Target, a Nudix hydrolase domain-containing protein: MPKRSAGILMYRGAGTALELLLVHPGGPFWAKKDDGAWSIPKGEYQPDEEPLACARREFAEELGQAPPQGGYVDLGEVRQRGRKTIAAFGVTGDFEPAALKSVAFEMEWPPRSGRMQSFPEVDRVAWFPPEAARTKILARQIPFIDRLLDRLT

Starting binder, a 70-residue minibinder: DENEKGLSISSRKFRRQVRKLYRLFKAELIKAEKANPGLSKKERAALYERVLDQFLKDYPPELEKLLDSM

Backbone model:
């Protein structure tokens, strides 16, 4: 079975007020990266998990709040490296970035410093208008934005 | 390890990829420190930043893999 991930592209507003919710990875390797470093919230399937169920579970795990119960549109899949795929679902909703609750991980940083530091797995969540979102998101995920915009027009 | 119990598959993979990047960066930093002995604290901090900046430029596939693990 190819490795599969599923995620949610949450949006709010309409027309020129349309915004898309993206997340940014935590840790020191991404601290100076912005453009091309953002993603939809997503993760890998558990055994026998349906794509939307996976996407909803991963949204809740990564952001700390349950996503909407319904209103999902299928945005299809994109290919990642190594024969992996991401399935995405669009949904209208709202999320307050200040309410982000992310699991943290520990690591020594800088190397050989003796200082153990805690970093969140997701360090930022933000709303972007579509043009900005295309610049922020991983290039392989840009088709999800385009497909959402096609569905909304 | 014990801190990974109860984590999702994606969270465990994210941490594994972070540890891989850490190990690779640590190796580059050690090489750079050996090539530049006798640095002050300030000079060593500057070297660290230069090595990190270069490391991030050199490893885009590994950085993308980290996002794939989110």
């Amino acid at each position: 079975m190819p490795k599969r991930s599923a995620g949610i592209l949450m949006y709010r507003g309409a027309g020129t007020a349309l915004e898309l919710l993206l997340v940014h990875p935590g840790g020191p390797f991404w601290a100076k990266k912005d453009d091309g470093a953002w993603s939809i919230p997503k993760g890998e399937y558990q055994p026998d998990e349906e794509p939307l169920a996976c996407a909803r579970r991963e949204f809740a795990e990564e952001l700390g709040q349950a996503p909407p119960q319904g209103g999902y549109v299928d945005l299809g899949e994109v290919r990642q490296r190594g024969r992996k795929t991401i399935a995405a679902f669009g949904v209208t909703g709202d999320f307050e970035p200040a309410a982000l609750k992310s699991v943290a991980f520990e690591m020594e940083w800088p190397p050989r410093s003796g200082r153990m530091q805690s970093f969140p797995e997701v360090d930022r969540v933000a709303w972007f208008p579509p043009e900005a979102a295309r610049t922020k998101i991983l290039a392989r995920q840009i088709p999800f934005i385009d497909r959402l915009l096609d569905r909304l027009t | 390890d014990e801190n990974e119990k109860g984590l999702s598959i994606s969270s465990r993979k994210f941490r594994r990829q972070v540890r891989k990047l850490y190990r690779l960066f640590k190796a580059e930093l050690i090489k750079a420190e050996k090539a530049n002995p006798g640095l002050s604290k300030k000079e060593r901090a500057a070297l660290y930043e230069r090595v990190l900046d270069q490391f991030l430029k050199d490893y885009p596939p590994e950085l993308e893999k980290l996002l794939d693990s989110m």

The binder lays two helices across a site built largely from loops and strands. The target offers aromatic surface at F29, W30, F105 and W109, with prolines P110 and P111 alongside. Charged target residues surround this surface, including acidic E44 and E121 and basic K32, R81, K84 and R112.

All structures and binding effects described here are computed, not measured. Each mutant is compared with the parent sequence, meaning the best design so far, and its changes carry forward only if it does better.

What is the predicted binding outcome of L52F?

Result: An improvement. Binder L52, in the second helix, rests against target F29 and W109. Phenylalanine keeps both partners and reaches target P28, while binder L63 picks up target F29. The larger ring probably fills this aromatic patch more fully. L52F joins the parent sequence.

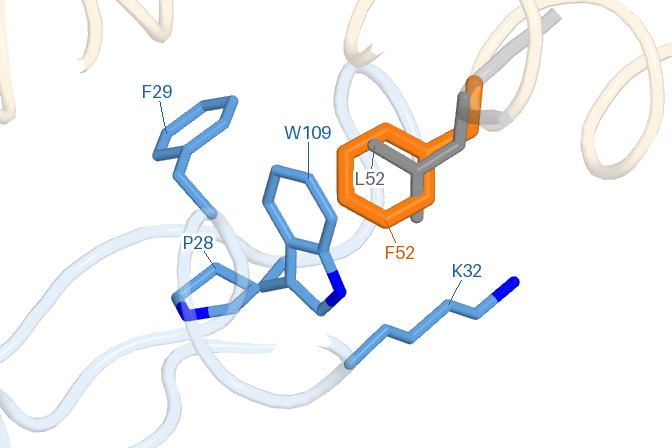
L52F with target P28, F29, K32 and W109, showing the old side chain in gray, the new in orange and target residues in blue. In every panel, a dashed line is a polar contact in that particular model; the text goes by what most predictions agree on, which may be fewer bonds.

What do K13N, L63I and L67E together do to binding?

Result: Nothing notable; predicted binding holds steady. Binder position 13 trades its salt bridge to target E44 for a hydrogen bond and no longer puts a positive charge near target K3. Binder positions 63 and 67 lose their contacts, including target W30. Binder F14, V18 and L21 meet that tryptophan instead, which may compensate.

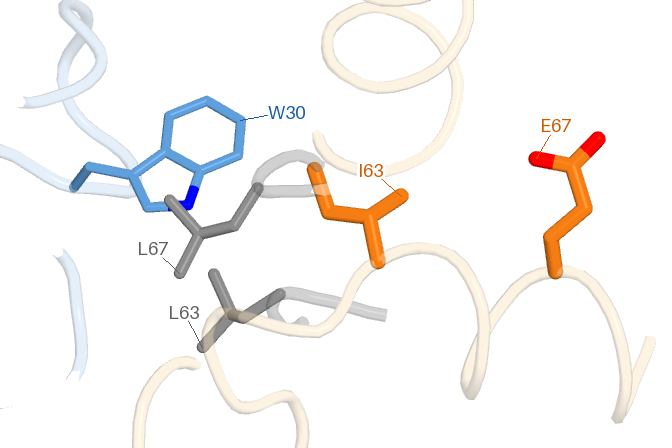
L67E and L63I near target W30, with the old binder laid onto the new pose.

Suppose the budget covers only mutants that improve binding. Does L21F qualify?

Result: It doesn't; predicted binding goes down. Binder L21, in the first helix, touches target F29, and phenylalanine adds target W30. Elsewhere, binder L63 loses target F29 and binder M70 loses target V23 and H24. The bulkier ring may gain its contact at the expense of the surrounding fit.

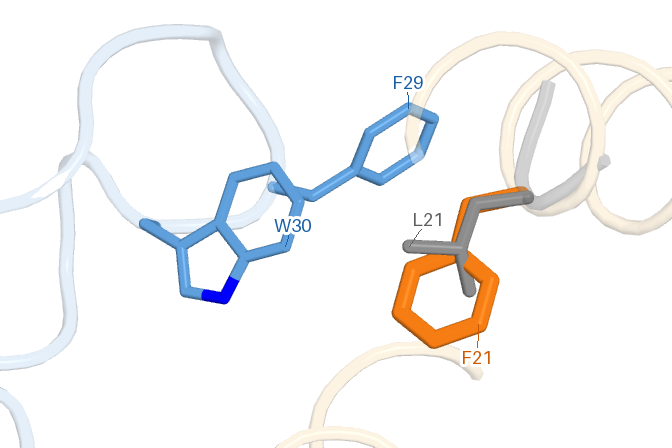
L21F beside target F29 and W30.

What is the computed outcome of Y48F?

Result: No meaningful shift. Removing the hydroxyl from this second-helix residue removes a hydrogen bond to target W109, but the ring still lies against target W109 and P110. The hydrogen bond appears dispensable.

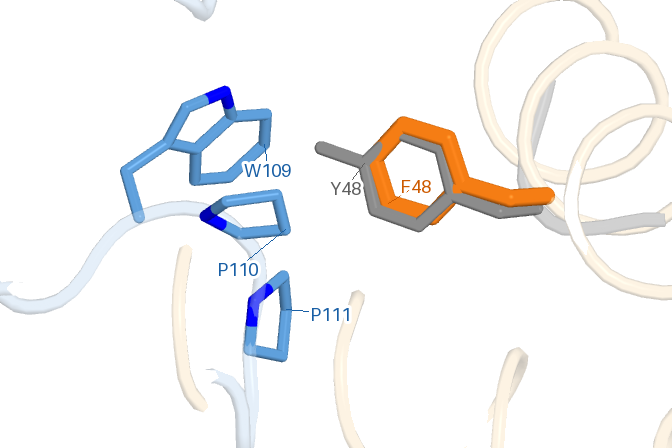
Y48F beside target W109, P110 and P111.

What does K65M do to binding?

Result: Predicted binding stays level. Lysine and methionine alike only graze target R81 from the second helix, so this position probably contributes little. Binder F25 also loses contact with target F29, without evident cost.

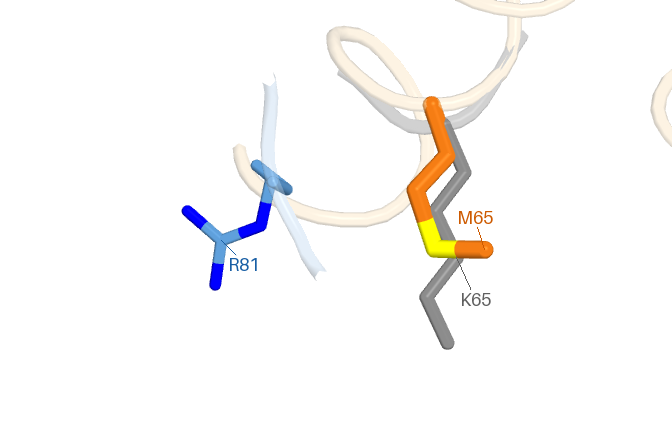
K65M near target R81.

Does the combination of E64M, L66V and M70L qualify as an improvement?

Result: It doesn't; modelled binding is flat. Near the binder's C-terminus, position 64 gives up salt bridges to target R81 and R140, while position 66 stays on target W30. Position 70 exchanges packing against target V23, H24 and P25 for a backbone hydrogen bond to target K42. New contacts from binder V18 and L21 to target W30 may help offset the losses.

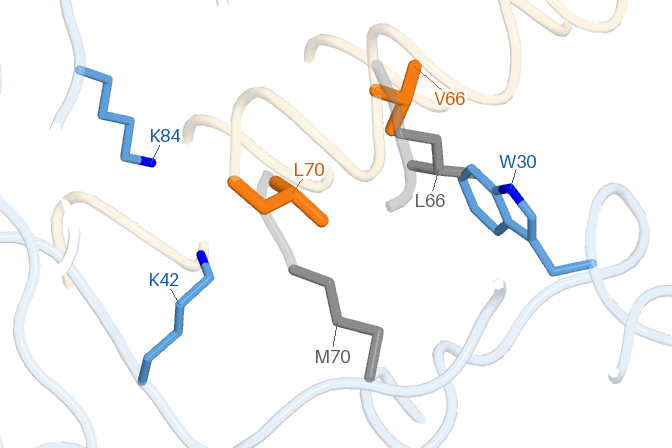
M70L and L66V with target W30, K42 and K84, the old binder overlaid on the new pose.

What is the predicted outcome of E33D?

Result: No real shift. Binder E33, late in the first helix, forms a salt bridge with target R112. The shorter aspartate makes no lasting contact, which suggests that the bridge adds little.

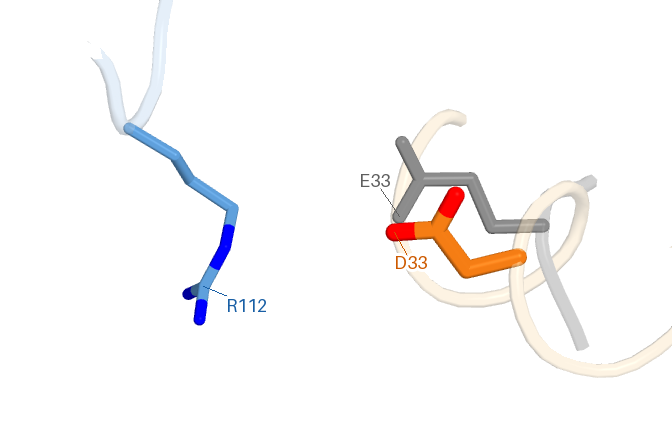
E33D near target R112.

What do L21F, Y48F and L66A together do to binding?

Result: Binding is expected to hold steady. Binder F21 adds target W30 to its contact with target F29, binder F48 loses the hydrogen bond to target W109, and binder A66 still touches target W30. Since L21F alone is unfavorable and Y48F alone is neutral, L66A may be offsetting a penalty, though this mutant does not isolate it.

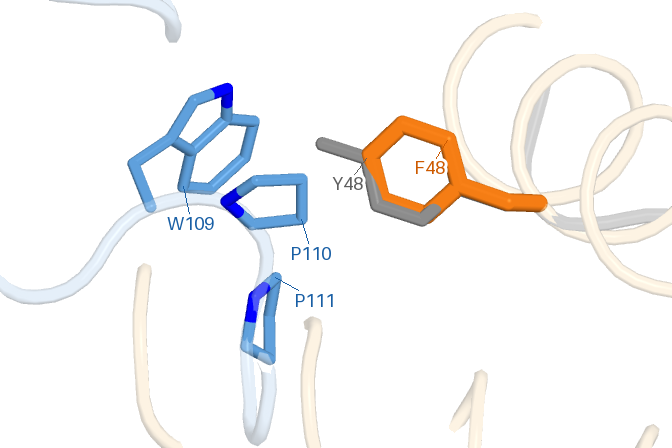
The Y48F change in this mutant, with target W109, P110 and P111.

If only improvements go forward, does R15H make the cut?

Result: It doesn't; predicted binding is about the same. Binder R15, in the first helix, lies against target F105, hydrogen-bonds to the backbone of target A104 and forms a salt bridge with target E121. Histidine keeps the F105 contact and hydrogen-bonds to E121, which seems to be enough.

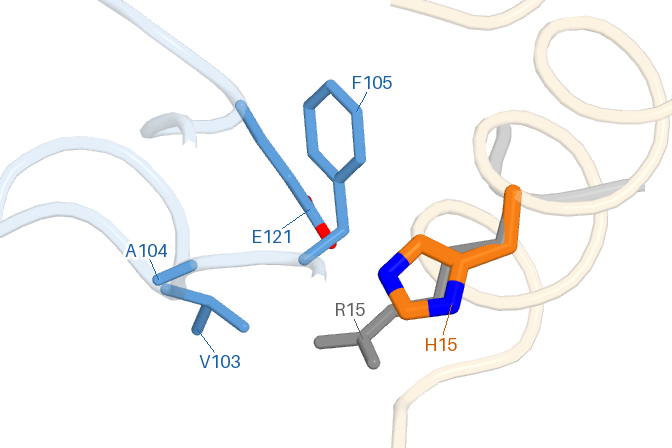
R15H with target V103, A104, F105 and E121.

What is the modelled binding outcome of E33R?

Result: No meaningful shift. The salt bridge to target R112 gives way to neighboring positive charges. That even charge reversal is tolerated suggests that water screens this pair, or that the flexible side chains can accommodate each other.

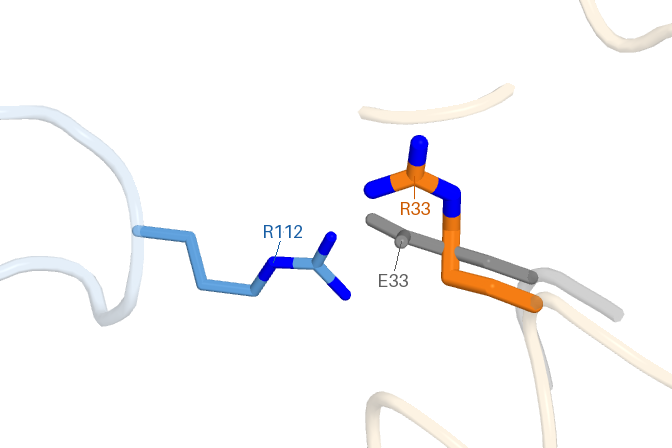
E33R near target R112.

What do S10Y, E33Q and F55W together do to binding?

Result: They greatly weaken predicted binding. Binder S10, early in the first helix, hydrogen-bonds to the backbone of target E44, whereas tyrosine leans on target E62. Binder Q33 hydrogen-bonds to target R112, and binder W55 stays on target F29. Binder K13, K26 and L63 each lose some packing. Given the tolerance at position 33, added bulk at 10 or 55 is the likelier cause, but the two cannot be separated.

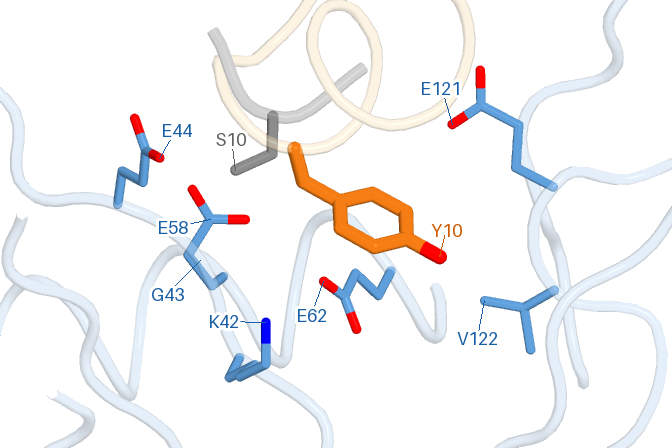
S10Y with target K42, G43, E44, E58, E62, E121 and V122.

Does a mutant with N36H, A46K and L67E earn a place in the budget?

Result: It doesn't; computed binding is flat. Binder positions 36, in the connecting loop, and 46, in the second helix, have no stable target contact before or after. Glutamate at 67 gives up leucine's nonpolar contacts with target P25, W30, A37 and L138. Binder F14 and V18 again meet target W30, perhaps making up the difference.

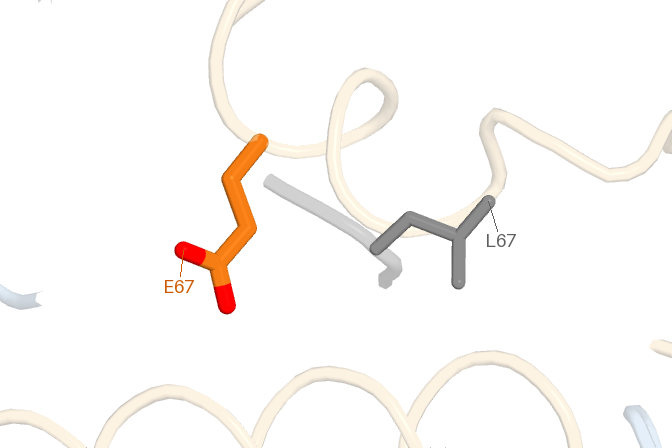
L67E with the old binder laid onto the new pose and no target residue near enough to draw.

What is the predicted binding outcome of S10R?

Result: No appreciable shift. Arginine loses serine's hydrogen bond to the target E44 backbone but forms salt bridges with target E62 and E121. A long, flexible, positive side chain appears to be an even trade in this acidic area.

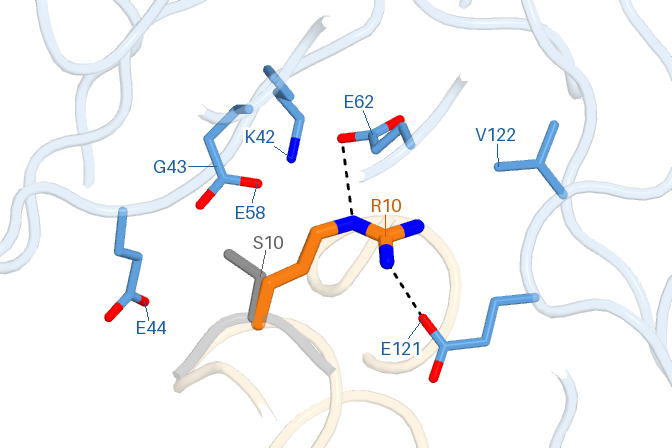
S10R with target K42, G43, E44, E58, E62, E121 and V122.

What does L66A alone do to binding?

Result: It strengthens predicted binding. Alanine, near the end of the second helix, still touches target W30, and binder F14, V18 and L21 now reach it too, although binder Y22 and M70 lose some packing. The small side chain may let the tryptophan settle between the helices. Similar contacts arise in mutants that do not improve, so they are not the whole explanation. The parent sequence now carries L52F and L66A.

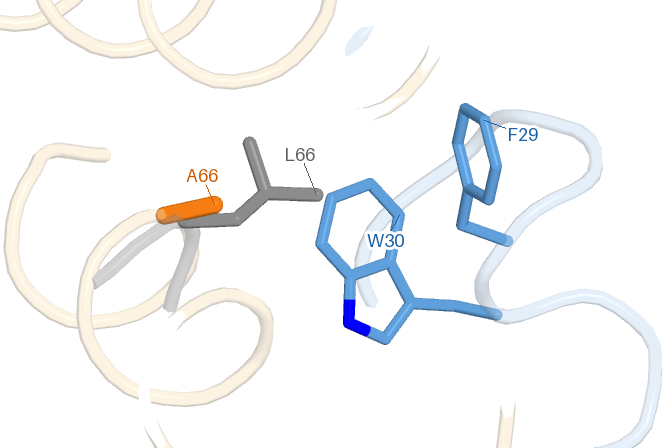
L66A beside target F29 and W30.

On this parent sequence, does L21F qualify as an improvement?

Result: It doesn't; modelled binding falls. Binder L21 already touches target F29 and W30, so phenylalanine finds no new partner. Scattered gains and losses elsewhere do not clearly explain the drop, but leucine seems the better shape in both backgrounds.

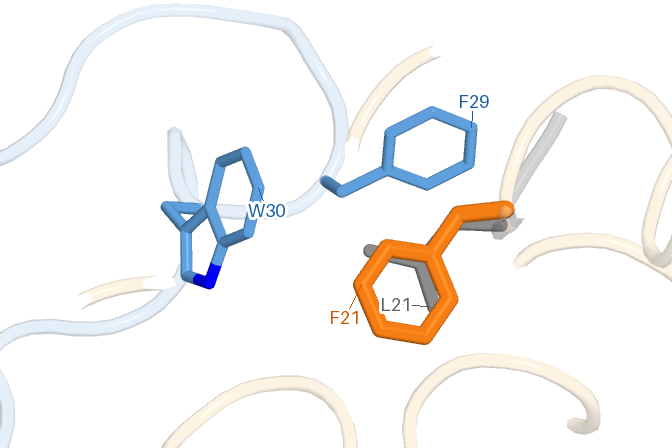
L21F with target F29 and W30.

What is the computed outcome of Y48F, P60A and D68T together?

Result: An improvement. Binder Y48 touches only target P110 in this parent sequence, while phenylalanine spans target W109, P110 and P111. Threonine at 68 keeps contact with target K42 and Q80 but hydrogen-bonds to target K84 in place of Q80. Binder position 60 has no lasting contact either way, though replacing proline may steady the second helix. No single change can take the credit, and all three join the parent sequence.

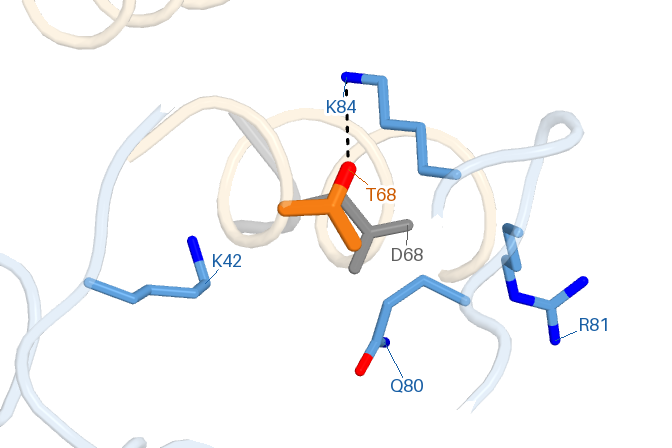
D68T with target K42, Q80, R81 and K84.

What do R15F, L21K and F55R together do to binding?

Result: They weaken predicted binding sharply. Binder F15 stays against target F105 but cannot make arginine's polar bonds to target A104 and E121. Binder K21 keeps target F29 but loses W30, and binder R55 leaves target F29 altogether. Placing charges beside this aromatic patch is plausibly costly, though each change's share is unknown.

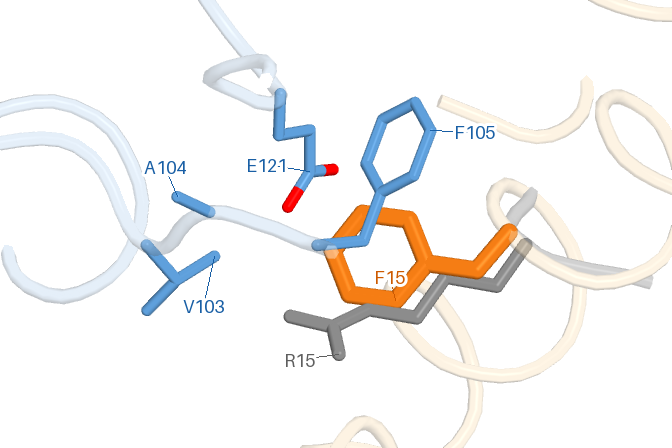
R15F with target V103, A104, F105 and E121.

Does the combination of I9H, S10H and R15S make the cut?

Result: It doesn't; predicted binding goes down. Binder position 9 loses its packing against target E44. Histidine at 10 hydrogen-bonds to target E58 and E121 instead of the E44 backbone, and serine at 15 loses target A104, F105 and E121. The new bonds apparently fail to repay these combined losses.

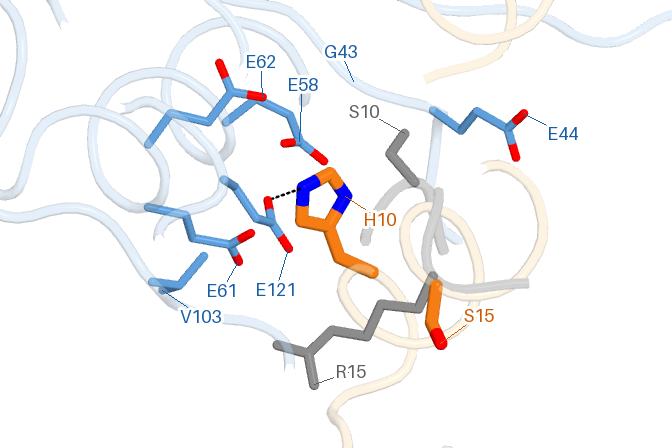
S10H and R15S with target G43, E44, E58, E61, E62, V103 and E121.

The best design overall carries Y48F, L52F, P60A, L66A and D68T. It is predicted to bind far better than the starting binder, and its interface is modelled with confidence.

Best sequence: DENEKGLSISSRKFRRQVRKLYRLFKAELIKAEKANPGLSKKERAALFERVFDQFLKDYAPELEKALTSM

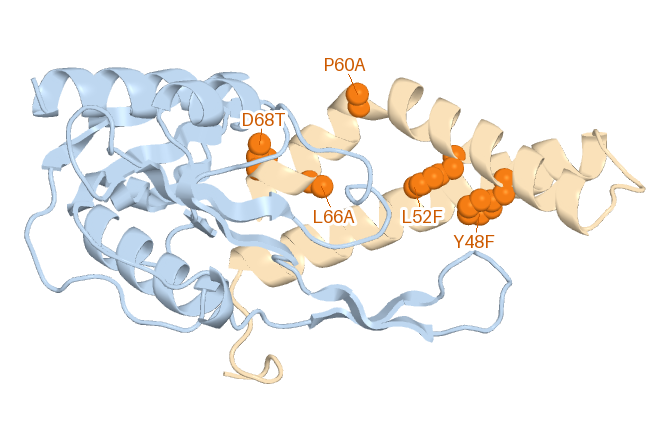
The whole final complex, with the target in pale blue, the binder in pale orange and side chains that differ from the start as orange spheres.

The predictions favor a binder that wraps target F29, W30 and the W109 to P111 loop in nonpolar side chains of suitable size. On the binder, that means phenylalanine at 52, leucine at 21 and a small alanine at 66, each supported by single changes. Phenylalanine at 48, alanine at 60 and threonine at 68 are favored as a set. Binder F14, V18, Y22 and F25 also sit at the heart of the modelled interface, though no mutant tests them.

Near target E121, the predictions favor a residue at binder position 15 that can both pack and make polar bonds, such as arginine or histidine, with serine or arginine at 10. Binder positions 33 and 65 offer little gain in the changes tried, and losses at 64 and 67 are tolerated in combination with other changes.

The predictions argue against phenylalanine at binder position 21. Less certainly, because these changes come in groups, they also discourage a charge at 21, a ring at 10 and the loss of polar bonds at 15. Binder F55 is best kept, since both of the largest predicted drops include its replacement.